The target is a nonstructural protein from Microviridae sp.: MKHQVLSVYDSKAKAFAQPFFTANREIALRAFAAAVNDRELLVGKFPQDYTLYLLGEFDDELGGINMLPQPENLGLAANFKTE

The starting binder is a nanobody, numbered sequentially along its chain: QVQLVESGGGLVQAGGSLRLSCAASGRTFSTYIMGWFRQAPGKERDIVAAIFSNGGSTYYADSVKGRFTISRDNAKNTVYLQMNSLKPEDTAVYYCNAETLDFSDYDGGKSWGQGTQVTVSS

Co-folded model of the target and the binder:
């Protein structure tokens, strides 16, 4: 199985958070969008500072990580705010 | 898994001050969003303040702006909430919170402390 490798970039810290893995990018997109709009989660309080990126994939049969040539921007948190 | 331990709560008269501390476990504390929430009896748990990685941006609820200050010490894996000019309305259980920005689940890698009681008498 090939797991997607993702991370959130914090533009104020100029750093990526610890990477995480999902079965596909849509799982991460839905979770990030929901979290941005959840009043109990902090990420939505700074919608201009956090961007979801796809970094590559992890093959759990071969133990290989295949990085994209550069991180793929999947969206700034502000793009997912519904108000 | 992040473990959070709060301290510094107590009873204080209106106009007084308290400083809450929260010690966090975790190898990348500097990348966590740290925050304080509070829950008064019969009310929903609400955000009080948040501080982003490496002492970056801070957020304050309108009800505490100018009175409360959040800060972090990455060398000690600790976040603080300095609460000044306390009011009876600030009475609540205060919870430390960490978010690791892990969106493999919907909770963003969210962890909670056990809570510390703050009681402000008039």
């Amino acid at each position: 199985m090939k797991h997607q490798v993702l991370s959130v970039y914090d533009s104020k810290a100029k750093a990526f958070a610890q990477p995480f893995f999902t079965a596909n990018r849509e799982i991460a997109l839905r979770a990030f969008a929901a979290a941005v709009n959840d009043r109990e989660l902090l990420v939505g309080k700074f919608p201009q500072d956090y961007t979801l990126y796809l970094l590559g994939e992890f093959d759990d049969e071969l133990g290989g990580i295949n990085m994209l040539p550069q991180p793929e921007n999947l969206g700034l948190a502000a793009n997912f705010k519904t108000e | 898994q992040v473990q959070l331990v709060e301290s510094g709560g107590g009873l204080v008269q209106a106009g007084g001050s308290l400083r809450l501390s929260c010690a966090a476990s975790g190898r990348t504390f500097s990348t966590y969003i740290m925050g304080w929430f509070r829950q008064a009896p019969g009310k929903e748990r609400d955000i009080v303040a948040a501080i982003f990685s490496n002492g970056g941006s801070t957020y304050y609820a309108d009800s505490v702006k100018g009175r409360f200050t959040i800060s972090r010490d990455n060398a000690k894996n600790t976040v603080y909430l300095q609460m000044n000019s306390l009011k009876p309305e600030d009475t609540a259980v205060y919870y430390c919170n960490a978010e690791t920005l892990d969106f493999s689940d919907y909770d963003g890698g969210k962890s909670w402390g056990q809570g510390t009681q703050v009681t402000v008498s008039s």

All structures and changes in binding described here come from computation rather than experiment.

## Step 1

What do Arg27Phe, Ser57Asn, Phe103Leu and Asp107Glu do to the binder? In CDR3, Phe103 fills a hydrophobic patch of target Val8, Phe20, Ala31, Phe32 and Ala35. Ser57 in CDR2 meets target Phe46, Asp107 grazes Leu41, and Arg27 has no lasting contact.

The variant is predicted to bind worse. Leu103 misses target Val8 and Ala35, and Asn57 turns to target Lys12. Poorer filling of the patch is one plausible cause.

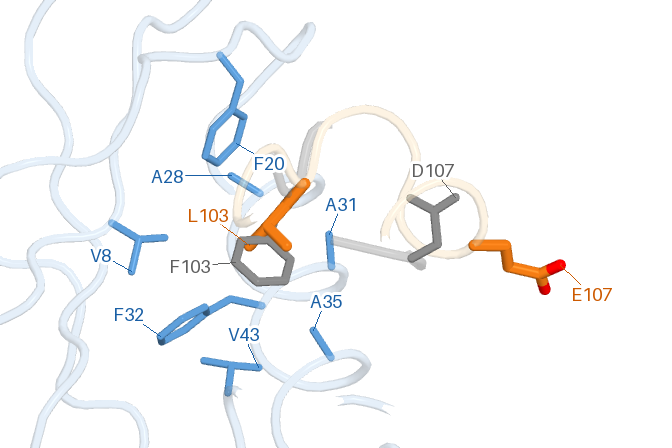
Phe103Leu and Asp107Glu near target Val8, Phe20 and Phe32, with old side chains gray, new ones orange and target residues blue. These views use one predicted model apiece and draw its polar contacts as dashes; the description keeps to bonds found in a majority of the models.

## Step 2

Does Thr100Ser matter, when this CDR3 threonine only brushes target Ala17?

It does: predicted binding is worse. Ser100 makes no stable contact, and binder Phe103 loses target Ala31. The missing methyl group may have helped shape the loop.

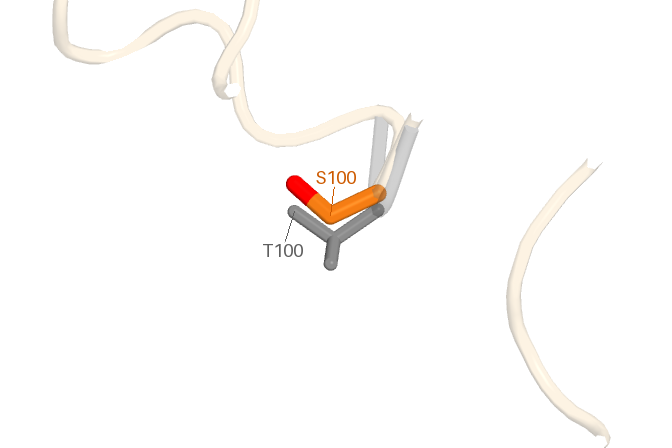
Thr100Ser, with no target residue near enough to draw.

## Step 3

Binder Gly35 in CDR1 and Asp107 in CDR3 skim target Leu42 and Leu41, respectively. What follows from Gly35Asn with Asp107Leu?

The pair is predicted to bind worse. Neither new side chain gains a contact, while binder Ile33, Phe37 and Phe52 each lose one. Asn35 may disturb its neighbors.

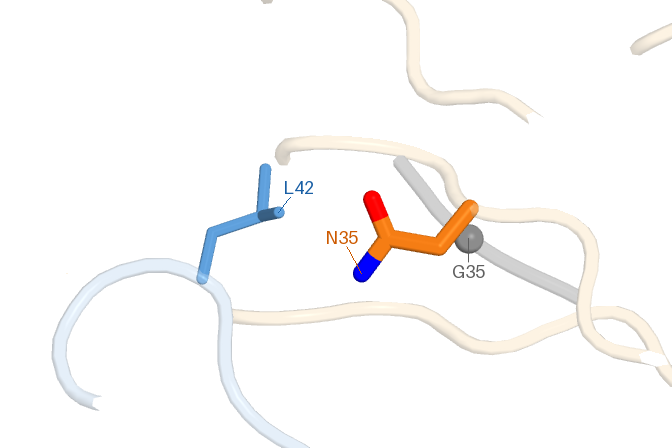
Gly35Asn beside target Leu42.

## Step 4

How does the binder take Ser53Tyr and Phe103Ile, which replace a CDR2 hydrogen bond to target Asp10 and the ring in the hydrophobic patch?

It is predicted to bind far worse, with no reliable placement on the target. Branched isoleucine may fill the patch poorly, but either swap could be responsible.

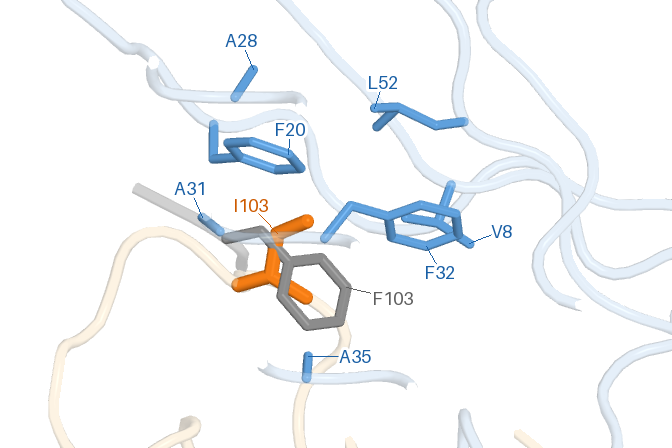
Phe103Ile with target Val8, Phe20, Phe32 and Ala35.

## Step 5

Binder Glu99 in CDR3 lies against target Leu41 and Leu42 and hydrogen-bonds to the backbone of Leu42 and Val43. What does Glu99Phe do?

Predicted binding becomes far worse, and the model cannot settle on a complex. Despite the nearby leucines, this site seems to need a slender polar side chain that can pair with backbone.

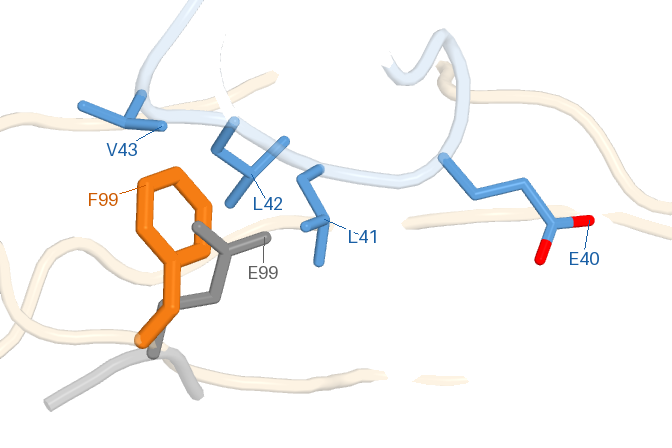
Glu99Phe laid onto the parent's pose, beside target Glu40 through Val43.

## Step 6

What comes of Ala50Ser, Ser53Asp and Tyr59Lys in CDR2, plus Leu101Val in CDR3? Ala50 touches target Leu42, Ser53 bonds to Asp10, Tyr59 rests against Lys45 and Phe46, and Leu101 spans Val8, Ala17, Val43 and Tyr50.

This variant is predicted to bind far worse, in a shifted pose. Lys59 forms salt bridges with target Asp10 and Asp49, but Asp53 loses its hydrogen bond and Val101 keeps only target Ala17. The new charge pairs probably cannot repay the lost packing.

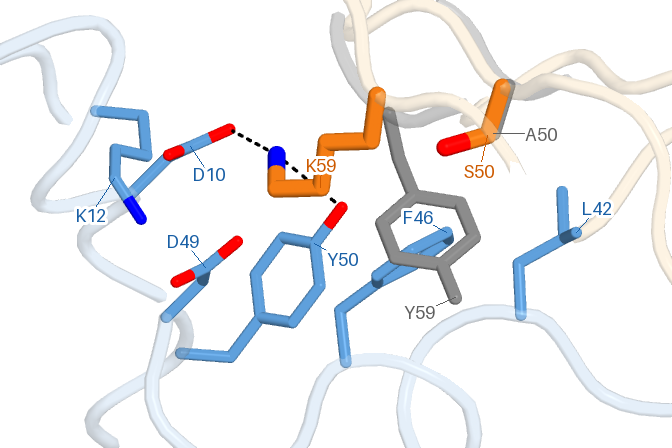
Tyr59Lys and Ala50Ser near target Asp10, Leu42 and Asp49, with the old binder laid onto the new pose.

## Step 7

What does Phe103Tyr do, adding a hydroxyl to the binder's ring in the patch around target Phe20 and Phe32?

It is predicted to bind about as well as the parent sequence, which stays in place. Tyr103 touches all the same target residues, suggesting that the ring does the work and the hydroxyl is merely tolerated.

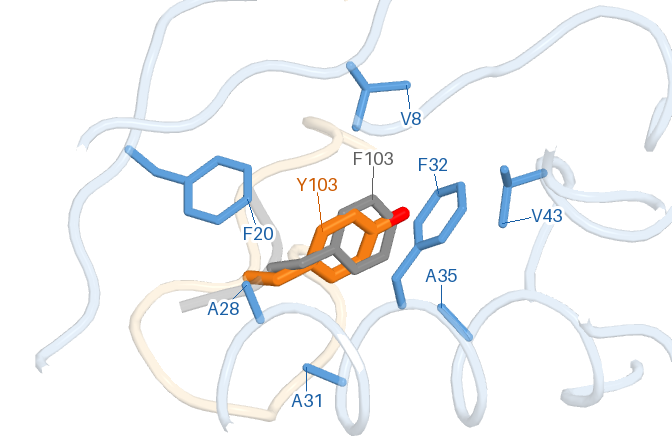
Phe103Tyr among target Val8, Phe20, Ala31, Phe32 and Ala35.

## Step 8

How do Thr28Gly and Phe103His fare, given that binder Thr28 in CDR1 hydrogen-bonds to target Gln18 and Phe103 fills the patch?

Together they are predicted to bind worse. Gly28 loses the bond, and the smaller, more polar His103 retains only target Phe20 and Phe32. Both losses could contribute.

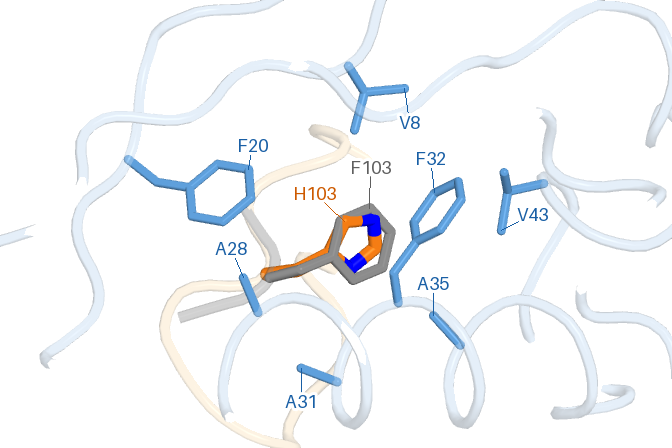
Phe103His with target Val8, Phe20, Phe32 and Ala35.

## Step 9

Binder Ile33 in CDR1 contacts target Leu42, Val43 and Tyr50. In CDR3, Asn97 grazes target Leu42, Glu99 bonds to the backbone there, and Asp102 lies against Phe20. What happens with Ile33Arg, Asn97Phe, Glu99Asn and Asp102Phe?

The binder is predicted to bind far worse and finds no dependable pose. Bulky side chains may crowd the area around target Leu42, and Asn99 may be too short to reach the backbone.

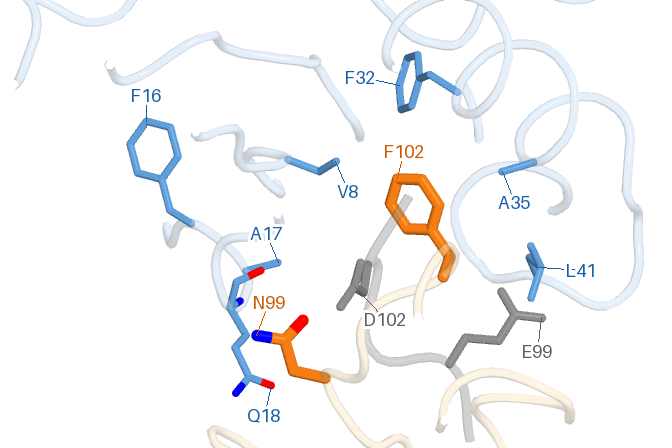
Asp102Phe and Glu99Asn with target Phe16, Ala17, Gln18 and Leu41.

## Step 10

What is the effect of Arg27Tyr, Thr58Met, Asp102Tyr and Tyr106Met? Binder Arg27 has no regular partner, Thr58 brushes target Phe46, Asp102 meets Phe20, and Tyr106 covers Ala31 and Ala34 on a target helix.

Far worse binding is predicted, again without a trustworthy complex. As in step 9, position 102 becomes aromatic, but nothing isolates that swap.

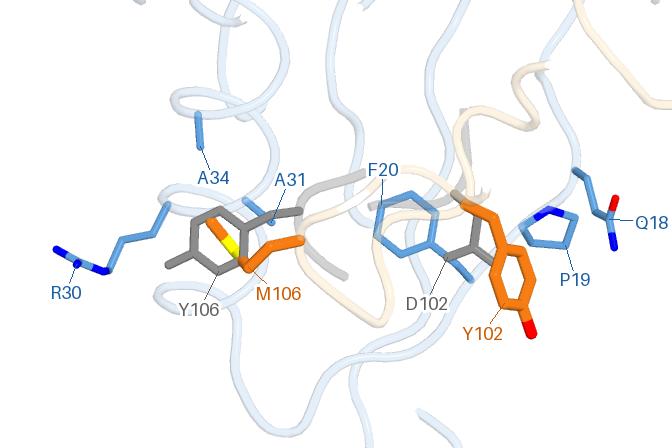
Tyr106Met and Asp102Tyr near target Phe20, Ala31 and Ala34.

## Step 11

Binder Phe52 in CDR2 rests against target Phe46 and Tyr50, while Glu99 bonds to the backbone of Leu42 and Val43. What do Phe52Tyr and Glu99Gln bring?

The pair is predicted to bind better and becomes the parent sequence. Tyr52 hydrogen-bonds to target Asp10 and Tyr50, and Gln99 to the backbone of target Glu40 and Leu42. Glutamine keeps glutamate's reach, can donate as well as accept hydrogen bonds, and removes a negative charge near target Glu40. Either swap could supply the gain.

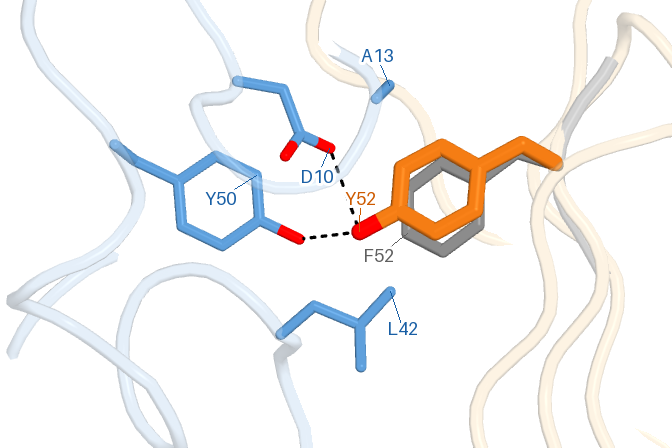
Phe52Tyr near target Asp10 and Tyr50, with the old binder laid onto the new pose.

## Step 12

In CDR3, Ser104 touches target Phe20, and Tyr106 now covers Ala31, Ala34 and Ala35. Where do Ser104Arg and Tyr106Ser lead?

They lead to far worse predicted binding. Arg104 bonds to the backbone of target Phe21, but Ser106 leaves the helix, and binder Phe103 slips from target Val8 and Phe20 toward Leu41 and Val43. The loop appears to be unseated.

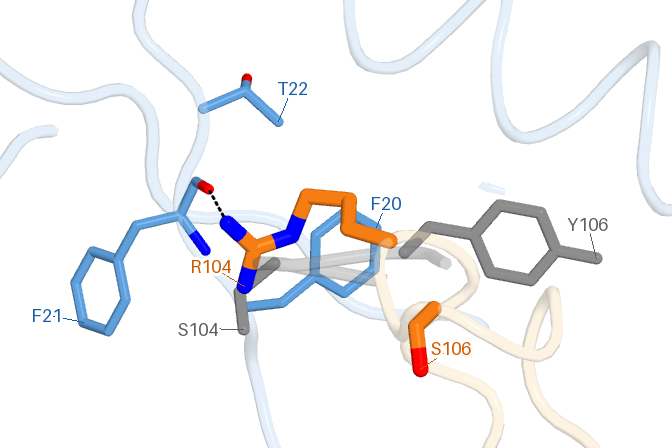
Ser104Arg and Tyr106Ser with target Phe20, Phe21 and Thr22, the old binder laid onto the new pose.

## Step 13

What about Ser104Leu alone, on the same binder serine beside target Phe20?

It is predicted to bind far worse. Leu104 touches target Phe20 and Ala31, but binder Phe103 slips as in step 12, and binder Tyr106 loses target Ala31. A large residue here seems to displace more valuable neighbors.

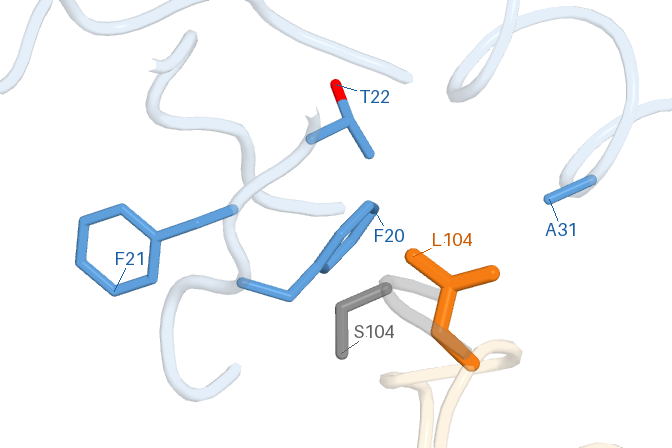
Ser104Leu near target Phe20, Phe21, Thr22 and Ala31.

## Step 14

Binder Gln99 bonds to the backbone of target Glu40 and Leu42. How does Gln99Tyr compare?

The prediction is for far worse binding. Tyr99 keeps the bond to target Glu40 but loses the one to Leu42. With step 5, this suggests that a ring cannot reproduce the backbone pairing, even with a hydroxyl.

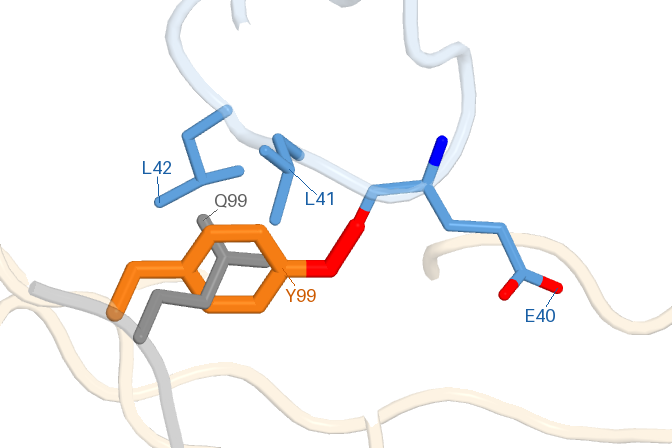
Gln99Tyr beside target Glu40, Leu41 and Leu42.

## Step 15

What results from Ile33Gln, Tyr52Phe, Ser57Asp and Lys110Ser? Binder Ile33 touches target Leu42, Tyr52 bonds to Asp10 and Tyr50, Ser57 skims Ala13, and Lys110 in CDR3 forms salt bridges with Asp38 and Glu40.

The combination is predicted to bind better and becomes the parent sequence. Gln33 takes over the hydrogen bond to target Tyr50, while Phe52 nestles against target Leu42 and Phe46. Asp57 pairs with target Lys12, though it also approaches the like-charged Asp49. These gains may outweigh the salt bridges lost with Lys110, but no swap can be credited alone.

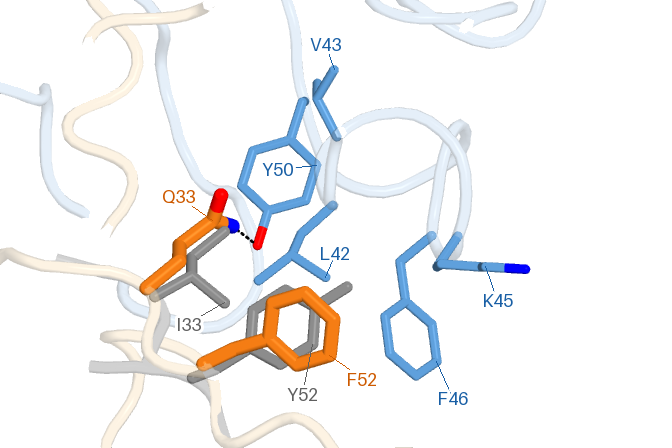
Tyr52Phe and Ile33Gln near target Leu42, Phe46 and Tyr50, with the old binder laid onto the new pose.

## Step 16

Binder Tyr59 meets target Lys45, Asp102 meets Phe20, Ser104 lightly touches the Phe20 strand, and Tyr106 covers Ala31 and Ala34. What do Tyr59Leu, Asp102Glu, Ser104Asn and Tyr106Lys change?

The variant is predicted to bind worse. Leu59, Glu102 and Asn104 keep similar contacts, but Lys106 finds no partner. Uncovering the target's helix is a likely cost, and binder Thr28 also loses its bond to target Gln18.

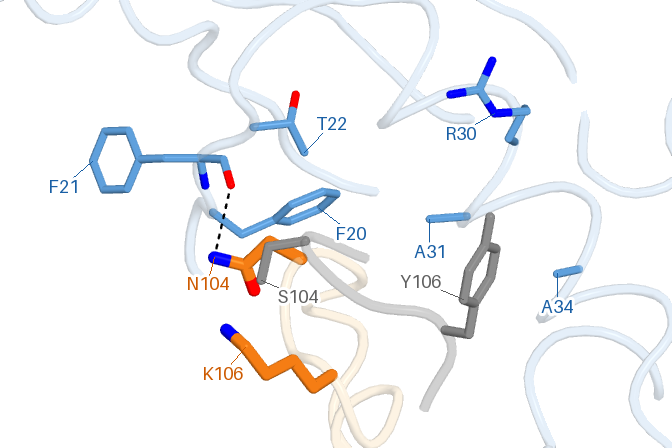
Ser104Asn and Tyr106Lys near target Phe20, Ala31 and Ala34.

## Step 17

How does the binder respond to Ser53Val, Asn54Arg, Phe103Pro and Gly108Ile? Ser53 bonds to target Asp10, Asn54 touches Lys12 and Ala13, Phe103 fills the patch, and Gly108 grazes Leu41.

It is predicted to bind far worse. Val53 cannot keep the hydrogen bond, Arg54 loses target Lys12, and Pro103 misses target Val8, Ala35 and Val43. Proline probably underfills the patch and may distort CDR3.

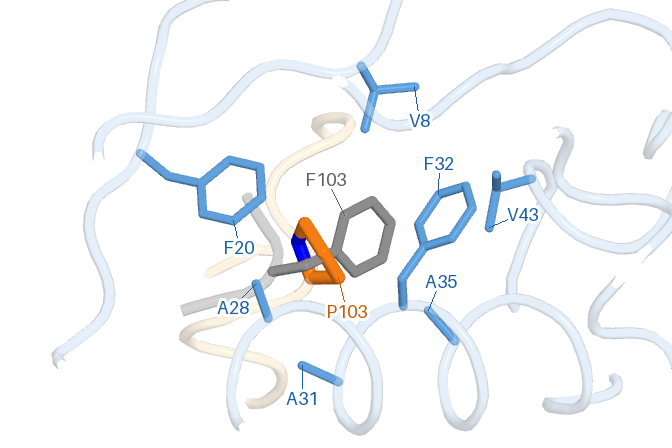
Phe103Pro with target Val8, Phe20, Phe32, Ala35 and Val43.

## Step 18

What does Ser53Arg do by itself, replacing the CDR2 serine that hydrogen-bonds to target Asp10?

It is predicted to bind better and is kept. Arg53 gives up that bond, lies along target Ala13 and hydrogen-bonds to the backbone of target Phe16. Its length and flexibility probably allow a reach that the earlier tyrosine, aspartate and valine lacked, though those came with other swaps.

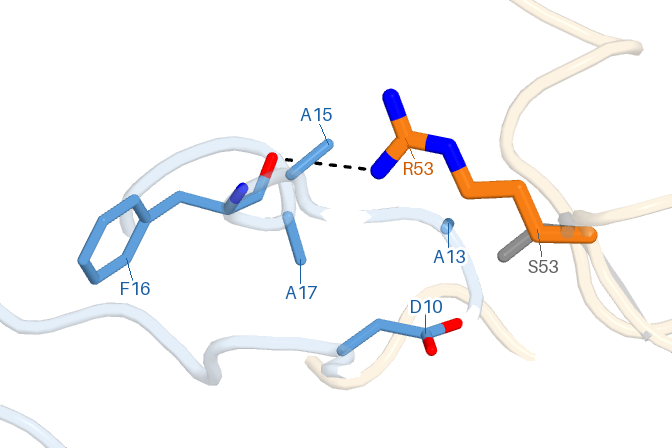
Ser53Arg near target Asp10, Ala13 and Phe16.

## What the target favors

The best design carries Ile33Gln, Ser53Arg, Ser57Asp, Glu99Gln and Lys110Ser, and is predicted to bind far better than the starting nanobody: QVQLVESGGGLVQAGGSLRLSCAASGRTFSTYQMGWFRQAPGKERDIVAAIFRNGGDTYYADSVKGRFTISRDNAKNTVYLQMNSLKPEDTAVYYCNAQTLDFSDYDGGSSWGQGTQVTVSS

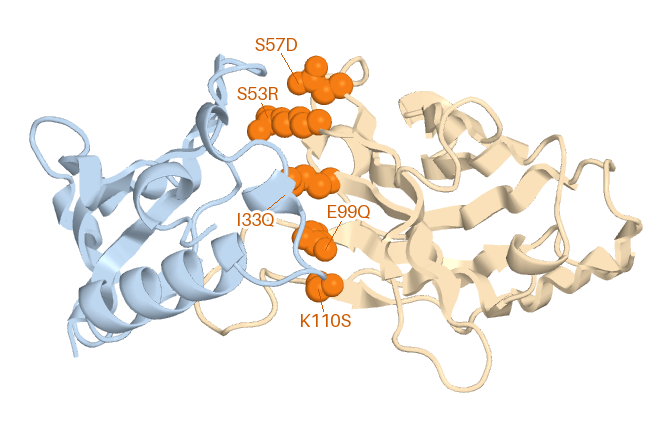
The final complex, with the target pale blue, the binder pale orange and side chains that differ from the start as orange spheres.

The predictions favor a hydrophobic CDR3 core: phenylalanine or tyrosine at 103 in the patch around target Phe20 and Phe32, Leu101 reaching target Val8 and Tyr50, and Tyr106 over target Ala31 and Ala34. Beside these, they favor keeping Thr100 and a small serine at 104.

Target backbone offers the clearest polar anchors. Binder position 99 suits a slender side chain such as glutamine, bonding to target Glu40 and Leu42, and position 53 suits arginine, reaching target Phe16. In support, binder Phe52 and Tyr59 cover target Phe46, Thr28 bonds to target Gln18, and framework Glu44, Arg45 and Asp46 form salt bridges with target Arg39 and Glu40. The roles of binder Gln33 and Asp57 are less certain, since their bonds from step 15 do not persist in the final model.

The predictions argue most clearly against rings at binder position 99 and bulk at 104. Smaller residues at 101 and 103, rings at 102 and removal of Tyr106 also look unfavorable, although each was tried only alongside other swaps.